User: The site on this target, Mini-ribonuclease 3 from Synechococcales, is mostly helical, with leucines and a proline lying among arginines, glutamates, glutamines and a lysine. How does an antibody Fv cover the nonpolar patches while accommodating the polar groups around them?

Target: MLLPKGCQPGPAQLAWLGDAVWELHQRRGLVAHEGTIQELHKRAVALVRAEAQSEALAKLEPLLNAEELDWVRRGRNACGRGPRRGDPSVYGRASGFETMVGWLYLNQPERLQQLFHQLDLG

Starting design: VH: QVQLQQSGPRLVRPSQTLSLTCAISGDSISKNANVDSWIRQSPSRGLEWLGRTVILKGSENEYAVSVKSRITVNPDTSRNQFTLQLNSVTPEDTALYYCARATGLSSDDYKFYWGQGTLVTVSS VL: QSALTQPASVSGSPGQSITISCTGTSSDIGGSDFITWYQQHPDKAPKVLLYYVNRRPSGVSSRFSGSKSGNTASLTISGLQAEDQADYHCSSGSSSTSLVFGGGTKLTVL

Folding the sequences together gives this model.
């Protein structure tokens, strides 16, 4: 679904949306796995934390086009405050990833699914 | 072992089209997408990325802004090959041309393979 | 001119550590996580040493490491060996261009 011109959200809103989209994707992959809901939730948390998002971005980098790379950059640049401890570059990369995911979800959902599929093959 | 073998002319006249082919052998079947690129190198400009094609549904070719109006990269997945066509060449296009394939992109086993290089001279 | 600035040459003795810098704009380096380093021996194609700032492909020695601070990316080679004598290049993915390279650095091992 494409948003009307002039209604495009900024990087922060896109990252906020992308966080939810990424978590939905990971939970969809876990829903058929054995385990209690608490165990499944613990696995989902590990897959959606900033370090895992940074690794997903690294794996996708060679497949991204210029527009996607621009949204990653814009999401990283809009990342103001990083975690009080931890690697600020990891937090920036995760914000860039979520921004790109949010943008693709709204504007090119088939492309997003192809990129997610590539990650699932790995 | 994966090998990239380049072929094509070493001398091209100004205003003509430079055409190079990259044939890839020894590649195991991969479920991950491959990124096939052309890169050139000259003493005055160093390494210069020209463009890429990605065999992935929903992907588009990307080209360097400096050559975008003149370049085409064509995949031939049935022969495991891809080509470079650069139109309207000038002496500034004289360079050592490389093809490259990146594979394993979404896994921990990222690999990047280069062809042997083809020195192309653009001169009358 | 190259979009990314590298020193033209660097030298070191066996066993030492050396660092090669790659400096660009906030667009090309500061705001980009897509930094790649290449090693190129004479008359050979480049090969990737590091991608995504500091990730090593399989088969690349742990003596090679990378970092980024501000608008400068750095390649560090520890425990310098004679076979490290080569040209080293950096590259960045950028929203203003698809991929840009530095001008290259010749490393001499004394």
């Amino acid at each position: 679904m494409l948003l009307p011109k002039g209604c495009q959200p900024g990087p922060a809103q896109l990252a906020w949306l992308g966080d939810a989209v990424w978590e939905l994707h990971q939970r969809r992959g876990l829903v058929a796995h054995e385990g209690t809901i608490q165990e499944l939730h613990k696995r989902a948390v590990a897959l959606v934390r900033a370090e895992a998002q940074s690794e997903a971005l690294a794996k996708l980098e060679p497949l991204l086009n210029a527009e996607e790379l621009d949204w990653v950059r814009r999401g990283r640049n809009a990342c103001g405050r990083g975690p009080r401890r931890g690697d600020p570059s990891v937090y920036g990369r995760a914000s860039g990833f979520e921004t790109m995911v949010g943008w693709l979800y709204l504007n090119q959902p088939e492309r997003l699914q192809q990129l997610f599929h590539q990650l699932d093959l790995g | 072992q994966v090998q990239l073998q380049q072929s094509g002319p070493r001398l091209v006249r100004p205003s003509q089209t430079l055409s190079l082919t990259c044939a890839i052998s020894g590649d195991s079947i991969s479920k991950n997408a491959n990124v096939d690129s052309w890169i050139r190198q000259s003493p005055s400009r160093g390494l210069e990325w020209l463009g890429r094609t990605v065999i992935l549904k929903g992907s588009e070719n990307e080209y360097a802004v400096s050559v975008k109006s003149r370049i085409t990269v064509n995949p031939d997945t049935s022969r495991n090959q891809f080509t470079l066509q650069l139109n309207s060449v000038t002496p500034e296009d004289t360079a050592l041309y490389y093809c490259a394939r990146a594979t394993g992109l979404s896994s921990d086993d990222y690999k990047f393979y280069w062809g042997q290089g083809t020195l192309v001279t653009v001169s009358s | 001119q190259s979009a990314l600035t590298q020193p033209a040459s660097v030298s070191g003795s066996p066993g030492q550590s050396i660092t090669i810098s790659c400096t660009g704009t906030s667009s090309d380096i500061g705001g980009s996580d897509f930094i790649t380093w290449y090693q190129q021996h004479p008359d050979k194609a480049p090969k990737v040493l590091l991608y995504y700032v500091n990730r090593r492909p399989s088969g690349v020695s742990s003596r090679f490491s990378g970092s980024k601070s501000g608008n400068t990316a750095s390649l560090t080679i520890s425990g310098l060996q004679a076979e490290d004598q080569a040209d080293y290049h950096c590259s960045s993915g950028s929203s203003s261009t698809s991929l840009v390279f530095g001008g290259g650095t010749k490393l001499t091992v004394l």

Model: We can judge by comparing each candidate with the best design so far. All structures and outcomes here are computed predictions about the interface, not measurements. HC and LC mark the antibody's heavy and light chains, each numbered sequentially.

User: What does HC L105W do in CDR-H3?

Model: The leucine rests against target P62 and L63. Exchanging it for tryptophan is predicted to be neutral, so the starting design stays. The ring gives up those contacts and only grazes target K59, which suggests that the leucine's packing is not essential.

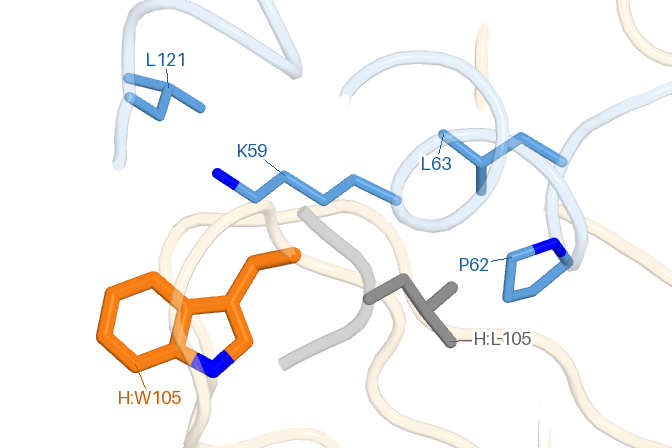
HC L105W near target K59, P62, L63 and L121, with the old side chain gray, the new one orange and target residues blue. Only one of the repeated predictions is pictured each time, with dashes for its possible hydrogen bonds; only those that persist from model to model count as bonds in the text.

User: And HC D36L, in CDR-H1?

Model: The aspartate has no consistent contact with the target. This candidate is expected to be a stronger binder and becomes the best design so far. Leucine makes no lasting contact either, but HC E60 gains a backbone hydrogen bond to target N65, and HC E62 packs against target A66 and bonds to its backbone. HC A33 loses its backbone bond to target Q118. The benefit seems indirect, perhaps because removing a charge changes how the nearby loops settle.

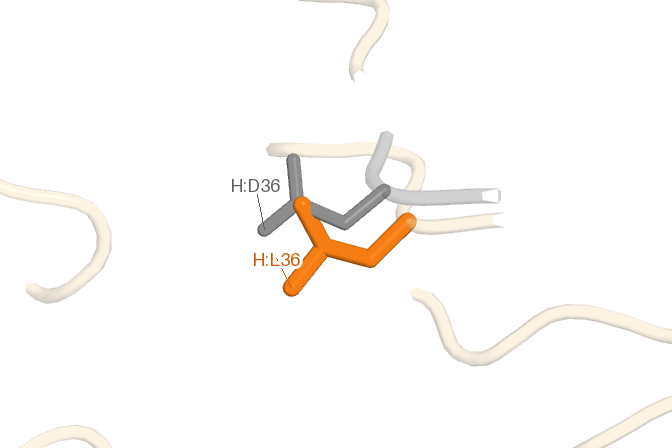
HC D36L, with no target residue near enough to draw.

User: What about HC A33Y in the same loop?

Model: Alanine sits against target L63. The mutation is predicted to be strongly deleterious and is dropped. No reliable pose emerges, so the tyrosine's contacts are unknown, though the ring may simply be too large for the space.

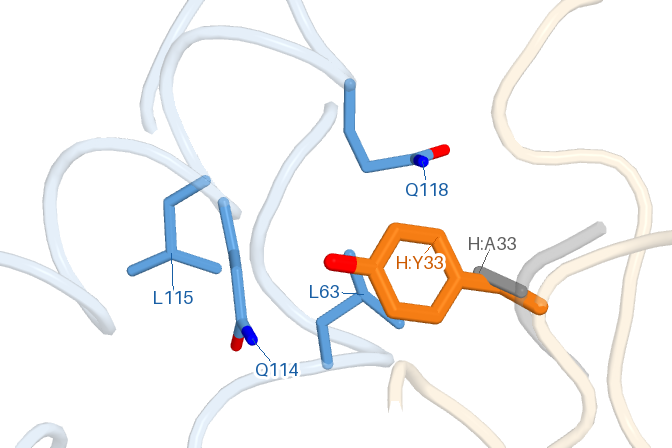
HC A33Y with target L63, Q114, L115 and Q118.

User: How does HC K57L fare in CDR-H2?

Model: The lysine lies against target Q114, and its backbone hydrogen-bonds to target R111. A much weaker binder is expected, so lysine stays. Leucine still meets Q114, but the backbone bond goes, as do the contacts of HC L56, G58 and S59 with target L63, N65 and R111, respectively. A new salt bridge from HC E60 to target R111 and packing of LC S95 against target L69 apparently cannot make up for a disturbed loop.

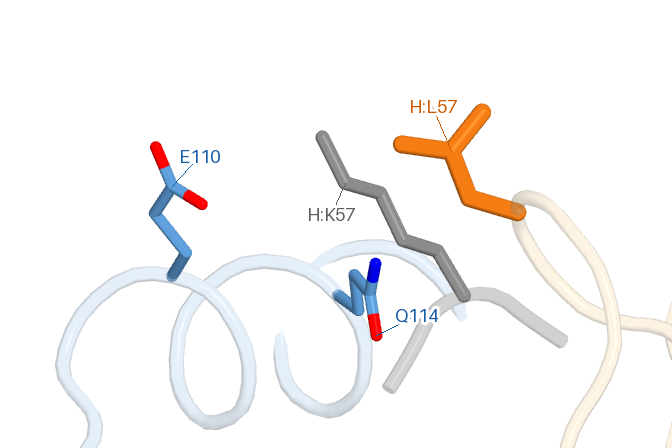
HC K57L beside target E110 and Q114.

User: What happens with HC K111R in CDR-H3?

Model: This lysine has no regular partner on the target. Arginine is predicted to be highly deleterious and is not kept. It finds no partner either, and the backbone bond from HC E60 to target N65 disappears. The contacts do not explain so large an effect.

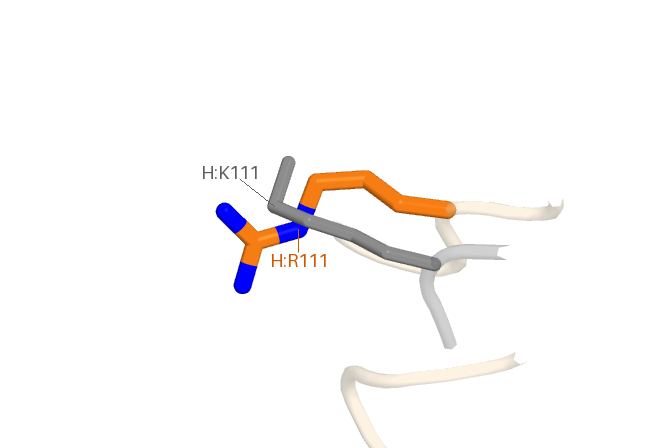
HC K111R, with no target residue within drawing range.

User: What does LC D33W do in CDR-L1?

Model: The aspartate forms salt bridges with target R76 and R93 and packs against R93. The mutation is predicted to be neutral, leaving aspartate in place. Tryptophan lies against both arginines, while HC E62 loses its packing with target A66. Aromatic rings can interact favorably with arginine, which may offset the missing salt bridges.

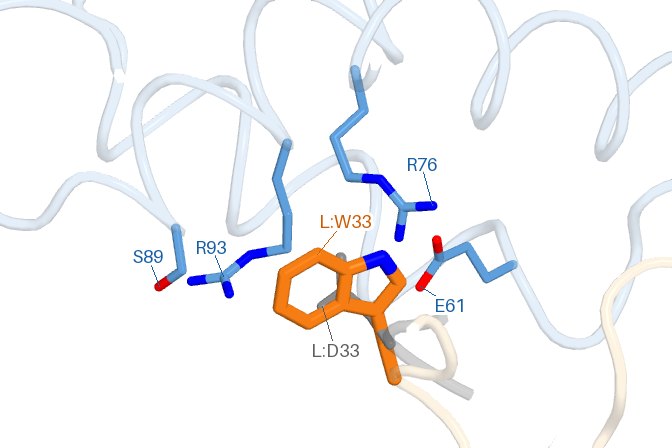
LC D33W among target E61, R76, S89 and R93.

User: And HC A33Q?

Model: This again replaces the alanine touching target L63. The candidate is expected to be a far weaker binder, and alanine remains. Glutamine packs against target L63 and Q118 and hydrogen-bonds to Q118, and LC F34 gains contact with target L57. However, HC K57 loses its hold on target R111 and Q114, and HC G58 its bond to target N65. Together with the tyrosine result, this suggests that a larger side chain here keeps the neighboring loop from seating.

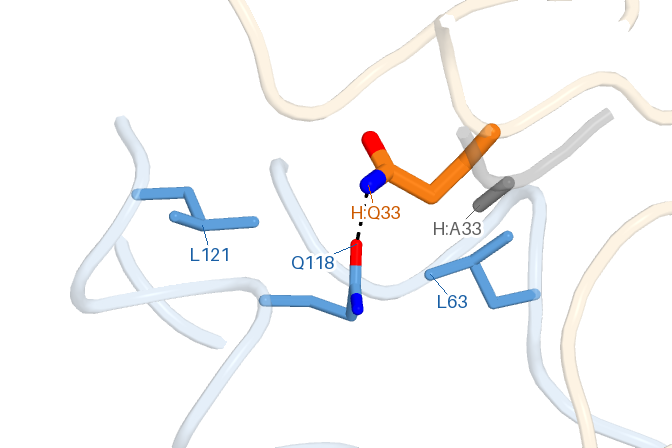
HC A33Q with target L63, Q118 and L121.

User: What about HC K57D?

Model: The lysine, as before, touches target Q114 and bonds through its backbone to target R111. Aspartate is predicted to be deleterious and is set aside. It only brushes Q114, and HC L56, G58 and S59 lose the same contacts as with leucine. Since reversing the charge costs less than introducing leucine, charge alone is an unlikely explanation. Lysine probably supports the loop's fit.

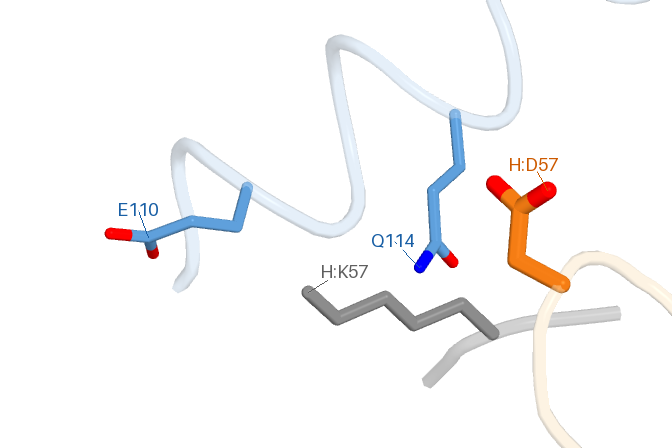
HC K57D beside target E110 and Q114.

User: How does HC G104L turn out in CDR-H3?

Model: Glycine makes no persistent target contact. Leucine is predicted to be beneficial and is carried forward. It lightly touches target K59 and Q118, and HC A33 gains packing against Q118, although HC E62 lets go of target A66. With so little direct contact, leucine may help by restricting a flexible loop.

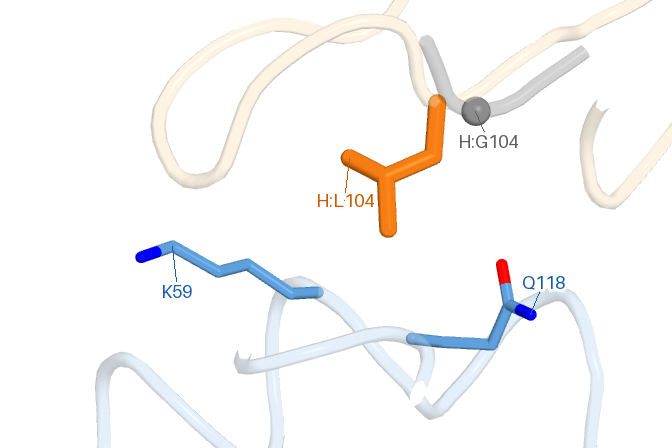
HC G104L near target K59 and Q118.

User: What is the effect of HC Y110E?

Model: This CDR-H3 tyrosine lies against target K59 and P62 and hydrogen-bonds to the K59 backbone. With glutamate, a much weaker binder is expected, so tyrosine is retained. Glutamate holds no stable contact, and the salt bridge from HC D108 to target K59 goes too, though HC A33 regains its backbone bond to target Q118. The likely problem is that glutamate supplies neither the ring's packing surface nor a hydroxyl donor.

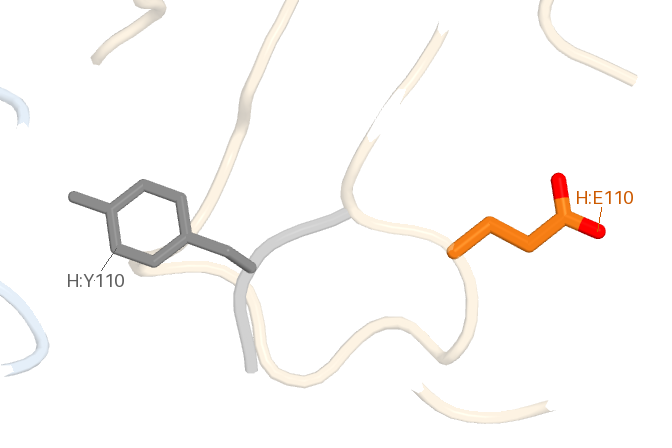
HC Y110E, with the old binder overlaid on the new pose and no target residue close enough to draw.

User: And HC S107Q in that loop?

Model: The serine does not steadily engage the target. This mutation is predicted to be neutral and is not adopted. Glutamine touches target G122 and bonds to its backbone, and HC S106 packs against target L121. Meanwhile, HC D108 loses its salt bridge to target K59, and HC D109 comes near the similarly charged target E55. The gains and costs may cancel.

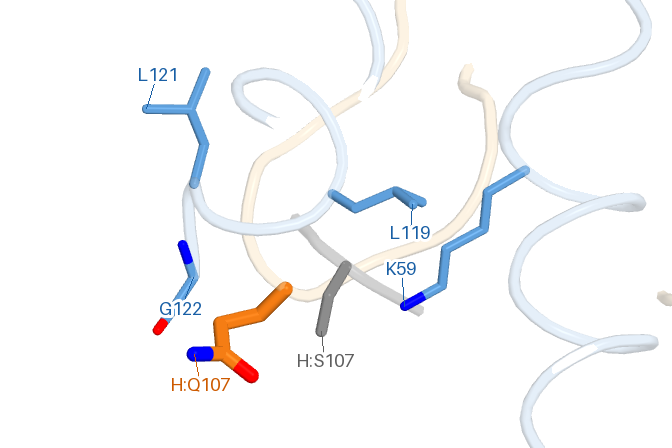
HC S107Q with target K59, L119, L121 and G122.

User: What about its neighbor, with HC S106H?

Model: The serine just grazes target L121 and G122. The candidate is expected to be neither a stronger nor a weaker binder, so serine stays. Histidine hydrogen-bonds to the backbone of target L121, perhaps gaining little over bonding with water.

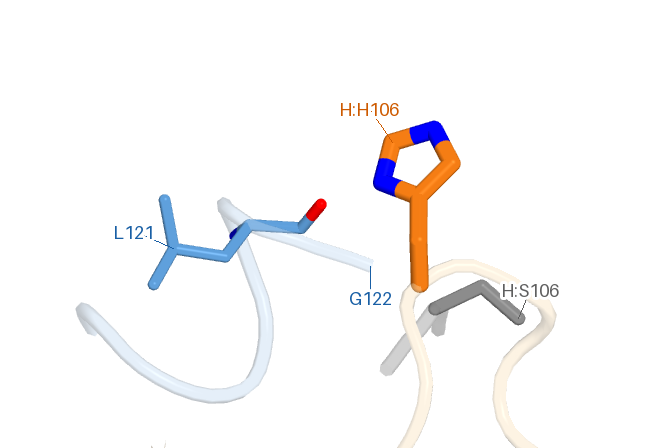
HC S106H next to target L121 and G122.

User: What does HC D108G do?

Model: This CDR-H3 aspartate forms the salt bridge with target K59. Glycine is predicted to be beneficial, making this the best design so far. It scarcely reaches K59, but HC S106 now makes a backbone-to-backbone hydrogen bond with target G122. Glycine's flexibility may allow a loop shape worth more than the salt bridge.

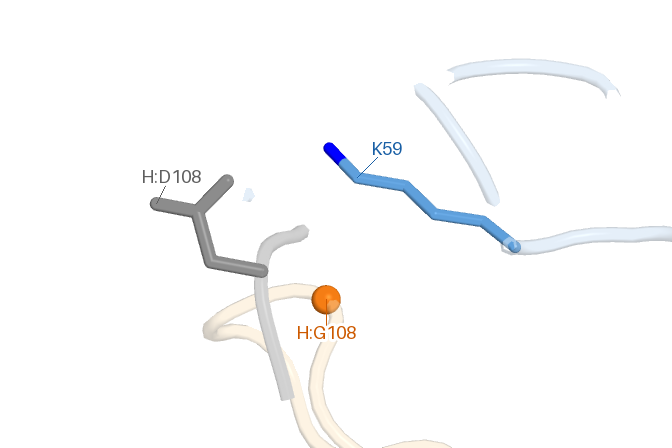
HC D108G with target K59.

User: And HC G58E, in CDR-H2?

Model: The glycine's backbone hydrogen-bonds to target N65. A weaker binder is expected, and glycine is kept. Glutamate has no settled target contact, HC L56 parts from target L63, and HC K57 and S59 lose their bonds to target R111. HC E60 gains a salt bridge to R111, and HC E62 a bond to the backbone of target A66. The pattern resembles that of the HC K57 mutations, suggesting that glycine permits a turn this loop needs.

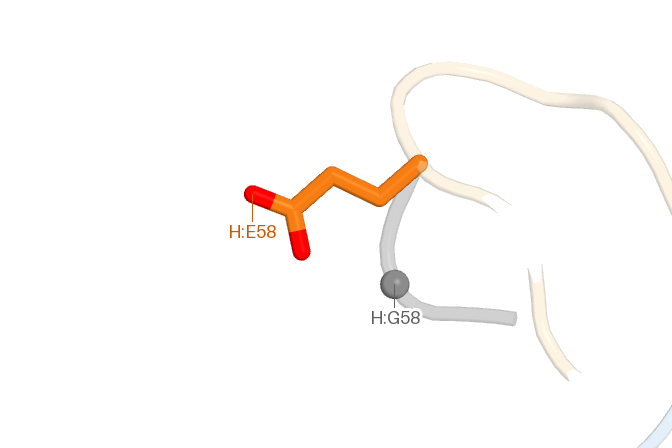
HC G58E, with the old binder superimposed on the new pose and no target residue near enough to show.

User: Which design is best overall?

Model: The one combining HC D36L, G104L and D108G. It is expected to be a far stronger binder than the start, and its interface is predicted with confidence.

Final design: VH: QVQLQQSGPRLVRPSQTLSLTCAISGDSISKNANVLSWIRQSPSRGLEWLGRTVILKGSENEYAVSVKSRITVNPDTSRNQFTLQLNSVTPEDTALYYCARATLLSSGDYKFYWGQGTLVTVSS VL: QSALTQPASVSGSPGQSITISCTGTSSDIGGSDFITWYQQHPDKAPKVLLYYVNRRPSGVSSRFSGSKSGNTASLTISGLQAEDQADYHCSSGSSSTSLVFGGGTKLTVL

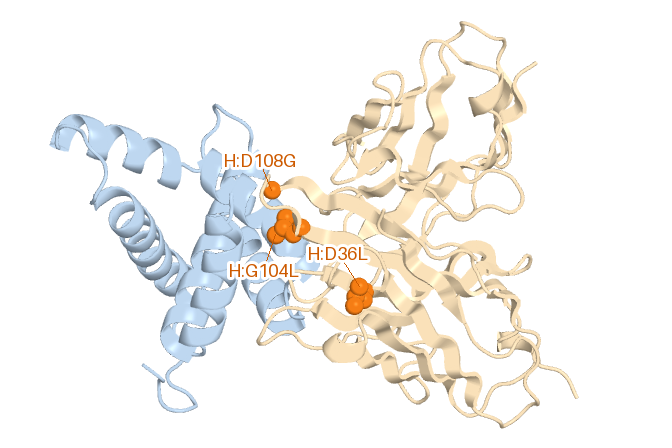
The whole final complex, with the target pale blue, the binder pale orange and the side chains that differ from the start as orange spheres.

User: So what does this target want from a binder?

Model: The predictions favor nonpolar cover for target P62 and L63, supplied by HC A33, V35, V54, L56 and Y110 and LC F34, with HC R52 bonding to the adjacent target backbone. They favor a small residue at HC 33 and tyrosine's ring and hydroxyl at HC 110. In CDR-H2, lysine at HC 57 and glycine at HC 58 appear to sustain the hydrogen bonds to target N65 and R111.

Among the charged residues, LC R55 pairs with target E55, while target R76 and R93 accept either aspartate or tryptophan at LC 33. Leucine at HC 36 and 104 and glycine at HC 108 are preferred despite little direct contact, probably for their effects on loop shape.

The predictions argue against bulk at HC 33, glutamate at HC 110, arginine at HC 111 and mutations that unsettle CDR-H2. They also show no clear reward for the added side-chain contacts at HC 106 and 107, so a new contact is best weighed against what changes around it.